# Editing a helical minibinder against a Streptomyces DUF6415 protein

The target is a DUF6415 family natural product biosynthesis protein from Streptomyces, or possibly one domain of it.

Target sequence: MSTTARGIPDAEAGALPIDLAVMREAAARMPAEGGGAPLSDEDLETLRLQLREHLALLVPAVEAAADGLPEGGEARRSARAFVFAARAHLRLGRGDTRLVRLSVVRKLADSVRTLCGHLERMAAS

Starting binder, a 90-residue minibinder: SYRELYRELRRMKREVRRALRDARKDRDVADEMRDALMVLYDTINAVLDALADGRPENPDDDADVRWALGIILDDDIDRFRRIFDRYARR

All structures and effects on binding here are computed, and none has been tested experimentally.

The binder meets the target with its second and third helices. Binder Val47, Ala50, Leu51 and Ile72 gather around target Phe84, while binder Asp35 and Val39 sit against target Val100. Salt bridges link binder Asp53, Asp64 and Asp76 to target Arg91, Arg77 and Lys107, respectively.

Each trial edits the best binder so far, called the parent.

## Trial 1

The edits are Asp42 to Asn and Asp53 to Pro. Asp42 grazes target Leu92, and Asp53 forms a salt bridge with target Arg91.

The pair is predicted to reduce affinity, so the parent stays. Asn42 brushes target Leu92 and Val100, and Pro53 makes no steady contact. The lost bridge may matter, but neither edit is tested alone.

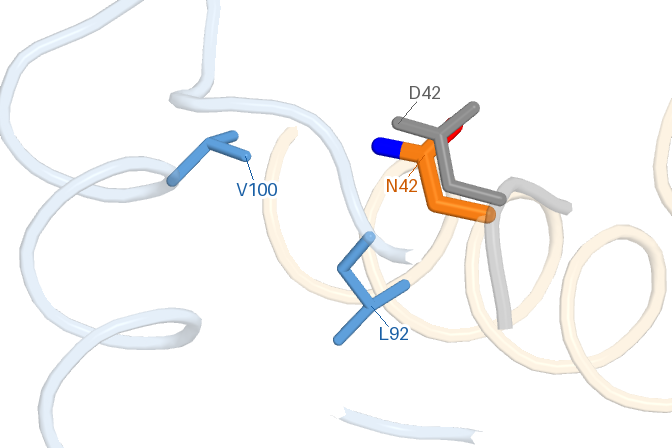
Asp42 to Asn near target Leu92 and Val100, with the old side chain gray, the new one orange and target residues blue. Here and below, any dashes link polar atoms that lie close in one sampled model; a bond that most other predictions lack is treated as absent in the text.

## Trial 2

Asp49, which rests against target Arg91, changes to Leu.

The variant is predicted to bind better and becomes the parent. Leu49 also rests on Arg91, and binder Ala50, Val65 and Trp67 pick up target Ala88, Phe84 and Phe82, respectively, though binder Ile72 leaves Phe84. A longer side chain probably lies better along the arginine's hydrocarbon stalk.

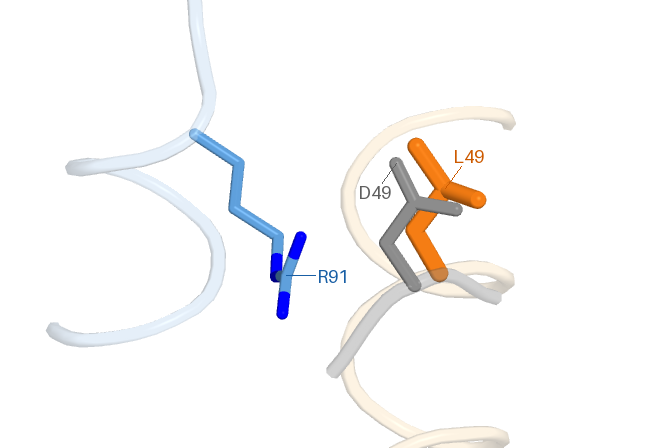
Asp49 to Leu beside target Arg91.

## Trial 3

The edits are Val65 to Ile and Ile72 to Val. Val65 touches target Phe84, and Ile72 touches target Ala85 and His89.

The computed effect is favorable, and both edits are kept. Ile65 has no steady contact, while Val72 nestles against target Phe84, Ala85 and Ala88. In the binder's loop, Pro56 reaches target Phe84 and Glu57 pairs with target Arg76 and Arg80. The smaller valine may let the helices seat better, though the credit cannot be divided.

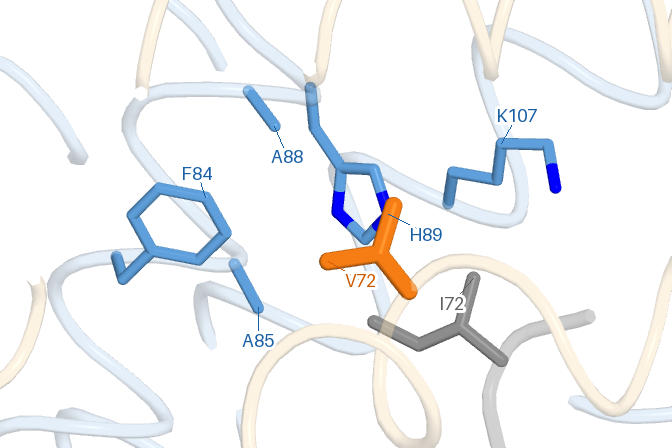
Ile72 to Val among target Phe84, Ala85, Ala88, His89 and Lys107.

## Trial 4

Pro56 changes to Ala and Ile71 to Val. Pro56 lies on target Phe84, and Ile71 spans target Ala81, Phe82 and Ala85.

This binder is expected to underperform the parent and is dropped. Ala56 loses steady contact, Val71 keeps only Phe82, and binder Val72 slips off Phe84. Together, the trims probably leave this nonpolar surface less well covered.

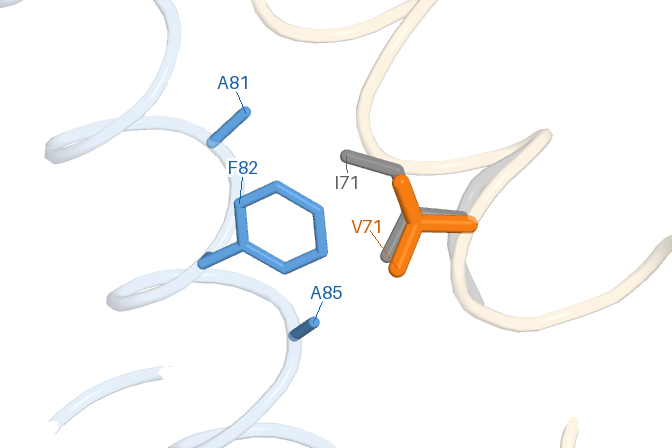
Ile71 to Val beside target Ala81, Phe82 and Ala85.

## Trial 5

Val39, packed against target Val100 and Ser103, changes to Tyr.

The edit is predicted to reduce affinity sharply and is discarded. The model finds no reliable placement for the binder, so there are no new contacts to read. An aromatic ring is probably too large for this spot.

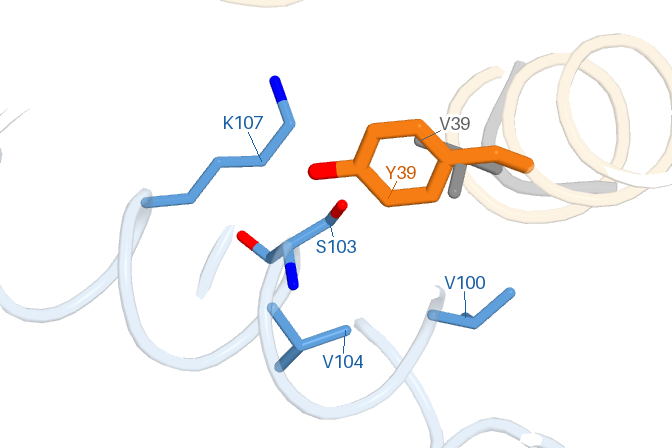
Val39 to Tyr near target Val100, Ser103, Val104 and Lys107.

## Trial 6

The edits are Ala46 to Tyr and Asp64 to Glu. Ala46 sits against target Arg91 and Leu92, and Asp64 forms a salt bridge with target Arg77.

The variant is predicted to bind far worse than the parent, which stays. No trustworthy complex emerges. Crowding by the tyrosine is plausible, but the longer acid could also contribute.

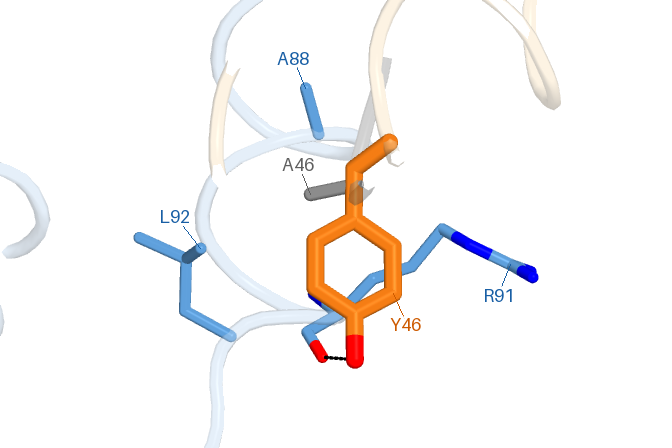
Ala46 to Tyr near target Ala88, Arg91 and Leu92.

## Trial 7

Glu32, which only skims target Leu99, changes to Val.

The computed effect is strongly unfavorable, and the edit is dropped. Val32 skims Leu99 too, while binder Pro56 leaves target Phe84 and binder Ile71 leaves target Ala85. The local contacts do not explain so large a drop.

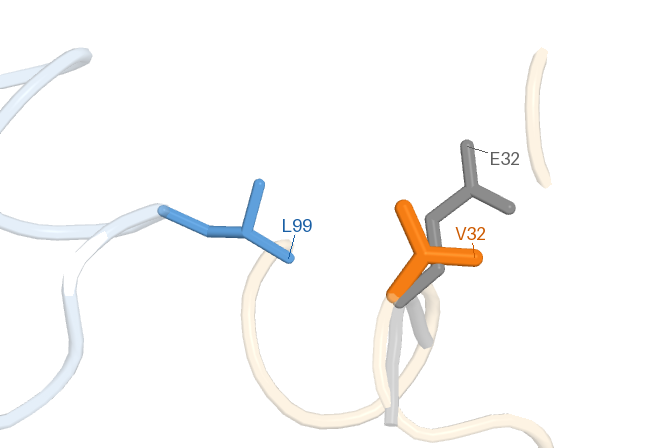
Glu32 to Val beside target Leu99.

## Trial 8

Asp35 changes to Phe. The aspartate hydrogen-bonds to target Thr97 and packs against it and target Leu99 and Val100.

This binder is expected to fall far short of the parent and is set aside. Phe35 touches only Leu99, and the binder's loop loses its salt bridges and Pro56's contact with target Phe84. The ring cannot replace the hydrogen bond, which may help position the whole binder.

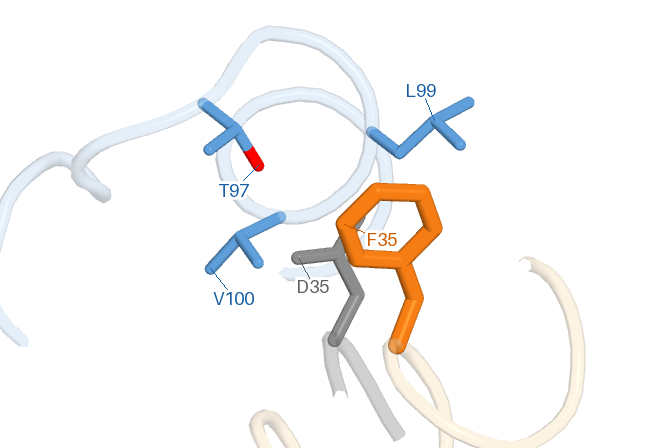
Asp35 to Phe near target Thr97, Leu99 and Val100.

## Trial 9

The edits are Ala50 to Thr and Asp53 to Leu. Ala50 touches target Phe84 and Ala88, and Asp53 pairs with target Arg91.

The combination is predicted to enhance affinity and becomes the parent. Thr50 keeps alanine's packing and adds a hydrogen bond to Arg91, while Leu53 only brushes Arg91 and target Arg87. The loop rearranges: binder Pro56 leaves Phe84, Glu57 trades its salt bridges for packing on Arg87, and Asn58 makes a backbone hydrogen bond to target Arg80.

Threonine may stand in for the aspartate as Arg91's polar partner, although neither edit is isolated.

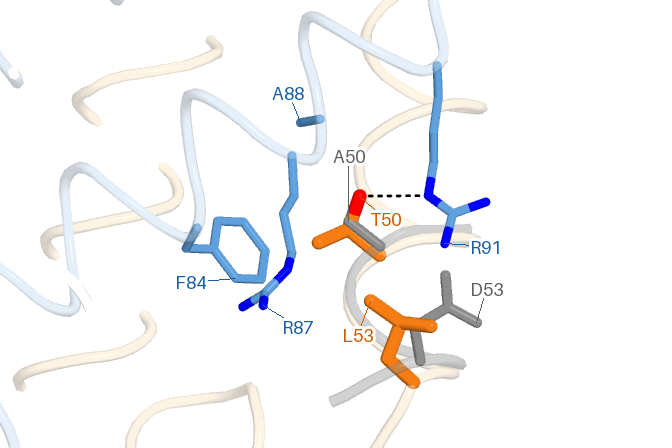
Ala50 to Thr and Asp53 to Leu near target Phe84, Arg87, Ala88 and Arg91.

## Trial 10

Glu15 changes to Ala and Leu49 to Glu. Glu15 has no steady target contact, and Leu49 lies along target Arg91.

The variant is predicted to bind about as well as the parent, which stays. Ala15 remains out of contact, while Glu49 packs on Arg91 and adds a salt bridge. Glutamate and leucine both reach further than the original aspartate, so length may matter more here than charge.

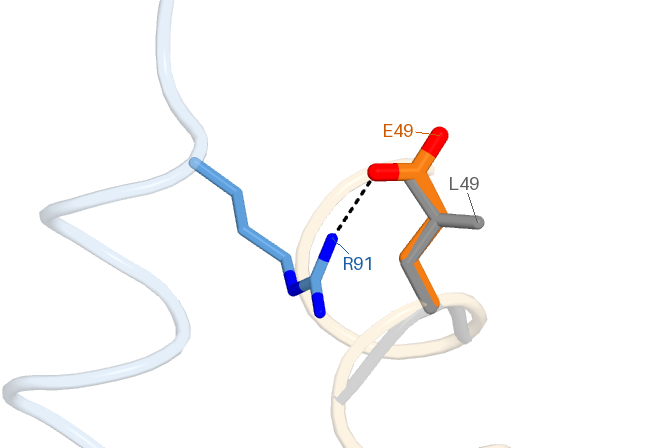
Leu49 to Glu beside target Arg91.

## Trial 11

The edits are Asp60 to Glu and Trp67 to Ala. Asp60 has no steady target contact, and Trp67 covers target Arg77, Ser78 and Ala81.

The computed effect is roughly neutral, and neither edit is kept. Neither new residue holds a contact, though binder Glu57 gains a backbone hydrogen bond to target Arg80. Despite its size, the tryptophan seems to contribute little.

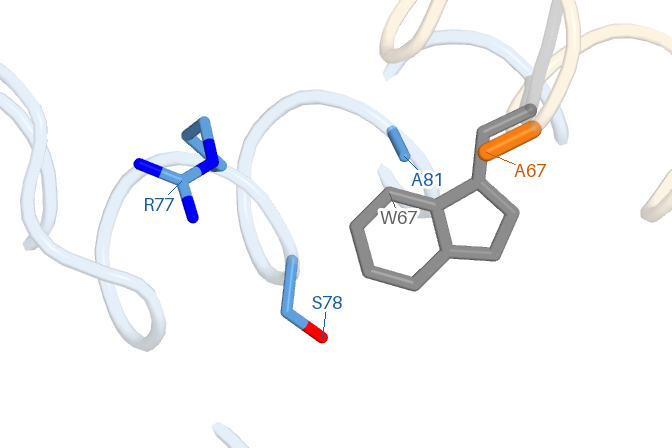
Trp67 to Ala near target Arg77, Ser78 and Ala81.

## Trial 12

Val39, still against target Val100 and Ser103, changes to Ile.

This binder is expected to roughly match the parent, which stays. Ile39 touches the same residues. The site appears to have room for an extra methylene group, though not for tyrosine's ring.

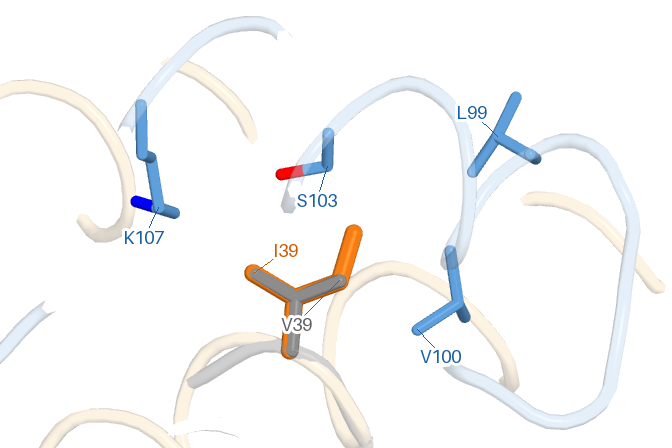
Val39 to Ile among target Leu99, Val100, Ser103 and Lys107.

## Trial 13

Thr50 changes to Ser and Glu57 to Tyr. Thr50 packs on target Phe84 and Ala88 and hydrogen-bonds to target Arg91, while Glu57 leans on target Arg87.

The pair is predicted to reduce affinity greatly and is discarded. The binder has no dependable position in the model. Serine's missing methyl group or the bulky loop residue could each be responsible.

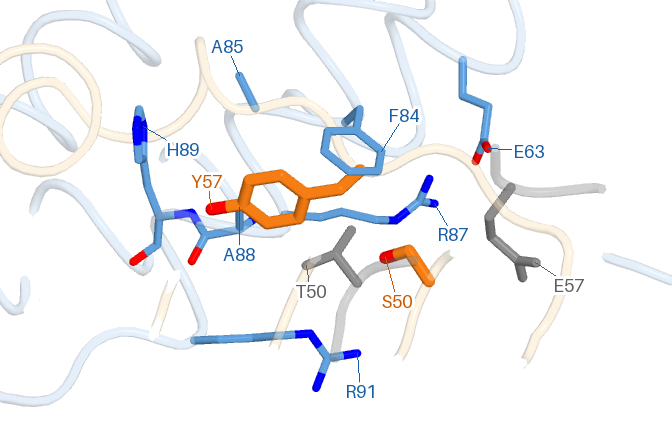
Thr50 to Ser and Glu57 to Tyr, laid onto the parent's pose, near target Phe84, Arg87, Ala88 and Arg91.

## Trial 14

The edits are Leu53 to Pro and Trp67 to Arg. Leu53 grazes target Arg87 and Arg91, and Trp67 covers target Arg77, Ser78 and Ala81.

The variant is predicted to bind about equally well, so the parent stays. Pro53 makes no steady contact, while Arg67 touches Ala81 and forms a salt bridge with target Glu74. Proline seems tolerable at this helix end, making helix disruption a doubtful explanation for trial 1.

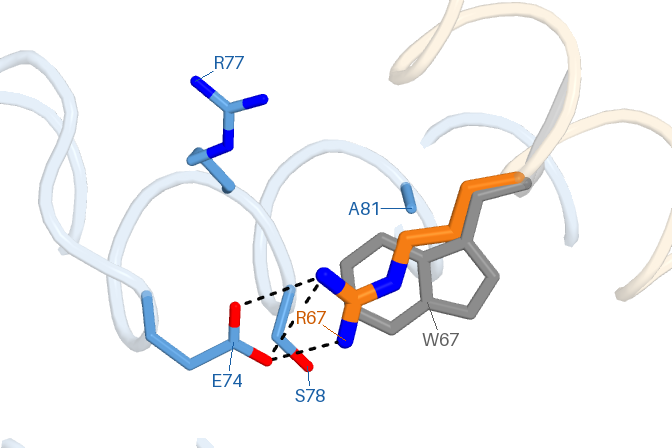
Trp67 to Arg near target Glu74, Arg77, Ser78 and Ala81.

## Trial 15

Glu57, resting on target Arg87, changes to Tyr, this time alone.

The computed effect is strongly unfavorable, and the edit is dropped. Tyr57 finds no steady partner. Binder Pro56 and Asn58 lose their backbone hydrogen bonds to target Arg80, and Asn58 leaves target Phe84. Tyrosine apparently unsettles the loop, which could account for trial 13 without implicating the serine.

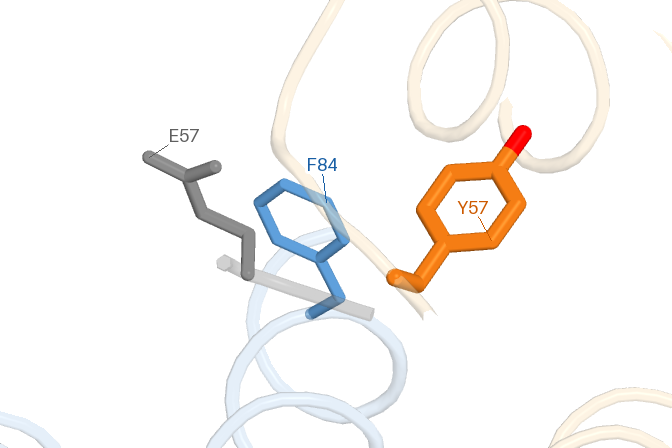
Glu57 to Tyr near target Phe84, with the parent laid onto the new pose.

## Trial 16

Asp42 changes to Met and Trp67 to Thr. Asp42 just reaches target Leu92, and Trp67 lies over target Arg77, Ser78 and Ala81.

This binder is expected to perform much like the parent and is not carried forward. Met42 packs on target Gly93 and Val100, while Thr67 merely brushes Ala81. Either both positions are permissive or a gain at one offsets a loss at the other.

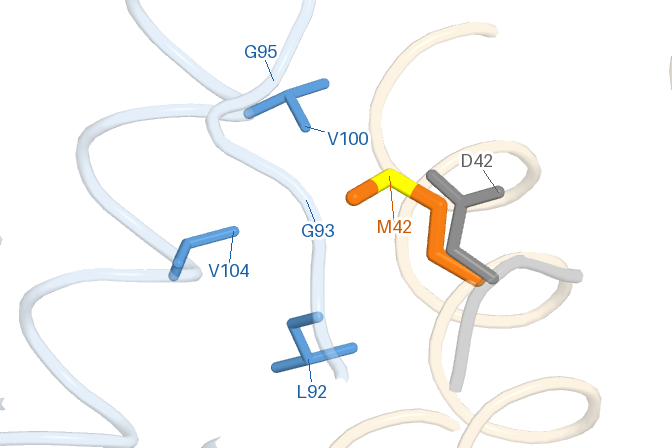
Asp42 to Met among target Leu92, Gly93, Gly95, Val100 and Val104.

## Trial 17

The edits are Ala68 to Met and Arg79 to Lys. Ala68 sits against target Ala81 and Phe84, and Arg79 lightly touches target Leu99.

The pair is predicted to reduce affinity severely, and the parent stays. The model cannot settle on a bound arrangement. Methionine may wedge the helices apart, though the lysine is not tested separately.

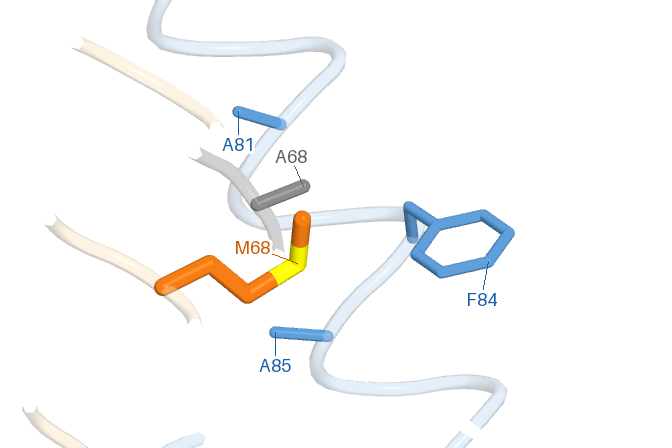
Ala68 to Met beside target Ala81, Phe84 and Ala85.

## The best design

The best binder comes from trial 9 and carries Asp49 to Leu, Ala50 to Thr, Asp53 to Leu, Val65 to Ile and Ile72 to Val. It is predicted to bind far better than the start, with a confidently modeled interface.

Final sequence: SYRELYRELRRMKREVRRALRDARKDRDVADEMRDALMVLYDTINAVLLTLALGRPENPDDDADIRWALGIVLDDDIDRFRRIFDRYARR

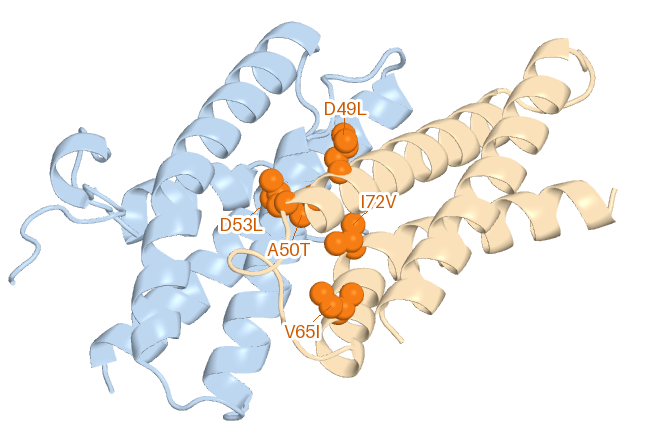
The final complex, with the target pale blue, the binder pale orange and side chains that differ from the start as orange spheres.

## What this target wants

The predictions favor close, mostly nonpolar packing around target Phe84 and the neighboring Ala81, Ala85 and Ala88. Binder Val47, Thr50, Leu51, Ala68, Leu69, Ile71 and Val72 supply it, with Ala46 alongside. Target Arg91 suits a leucine or glutamate at binder position 49 and a hydrogen bond from binder Thr50.

Near target Thr97 and Val100, they favor binder Asp35 for its hydrogen bond and valine or isoleucine at 39. Binder Pro56, Glu57 and Asn58 are worth preserving for the loop's hold on target Arg80, Phe84 and Arg87. Binder Asp64 and Asp76 retain their salt bridges, though neither is tested alone. Binder position 67 accepts varied side chains.

The models argue against phenylalanine at binder position 35, tyrosine at 39 or 57 and, for unclear reasons, valine at 32. On weaker evidence from paired edits, they also discourage enlarging binder Ala46 or Ala68 and trimming Pro56 and Ile71 together.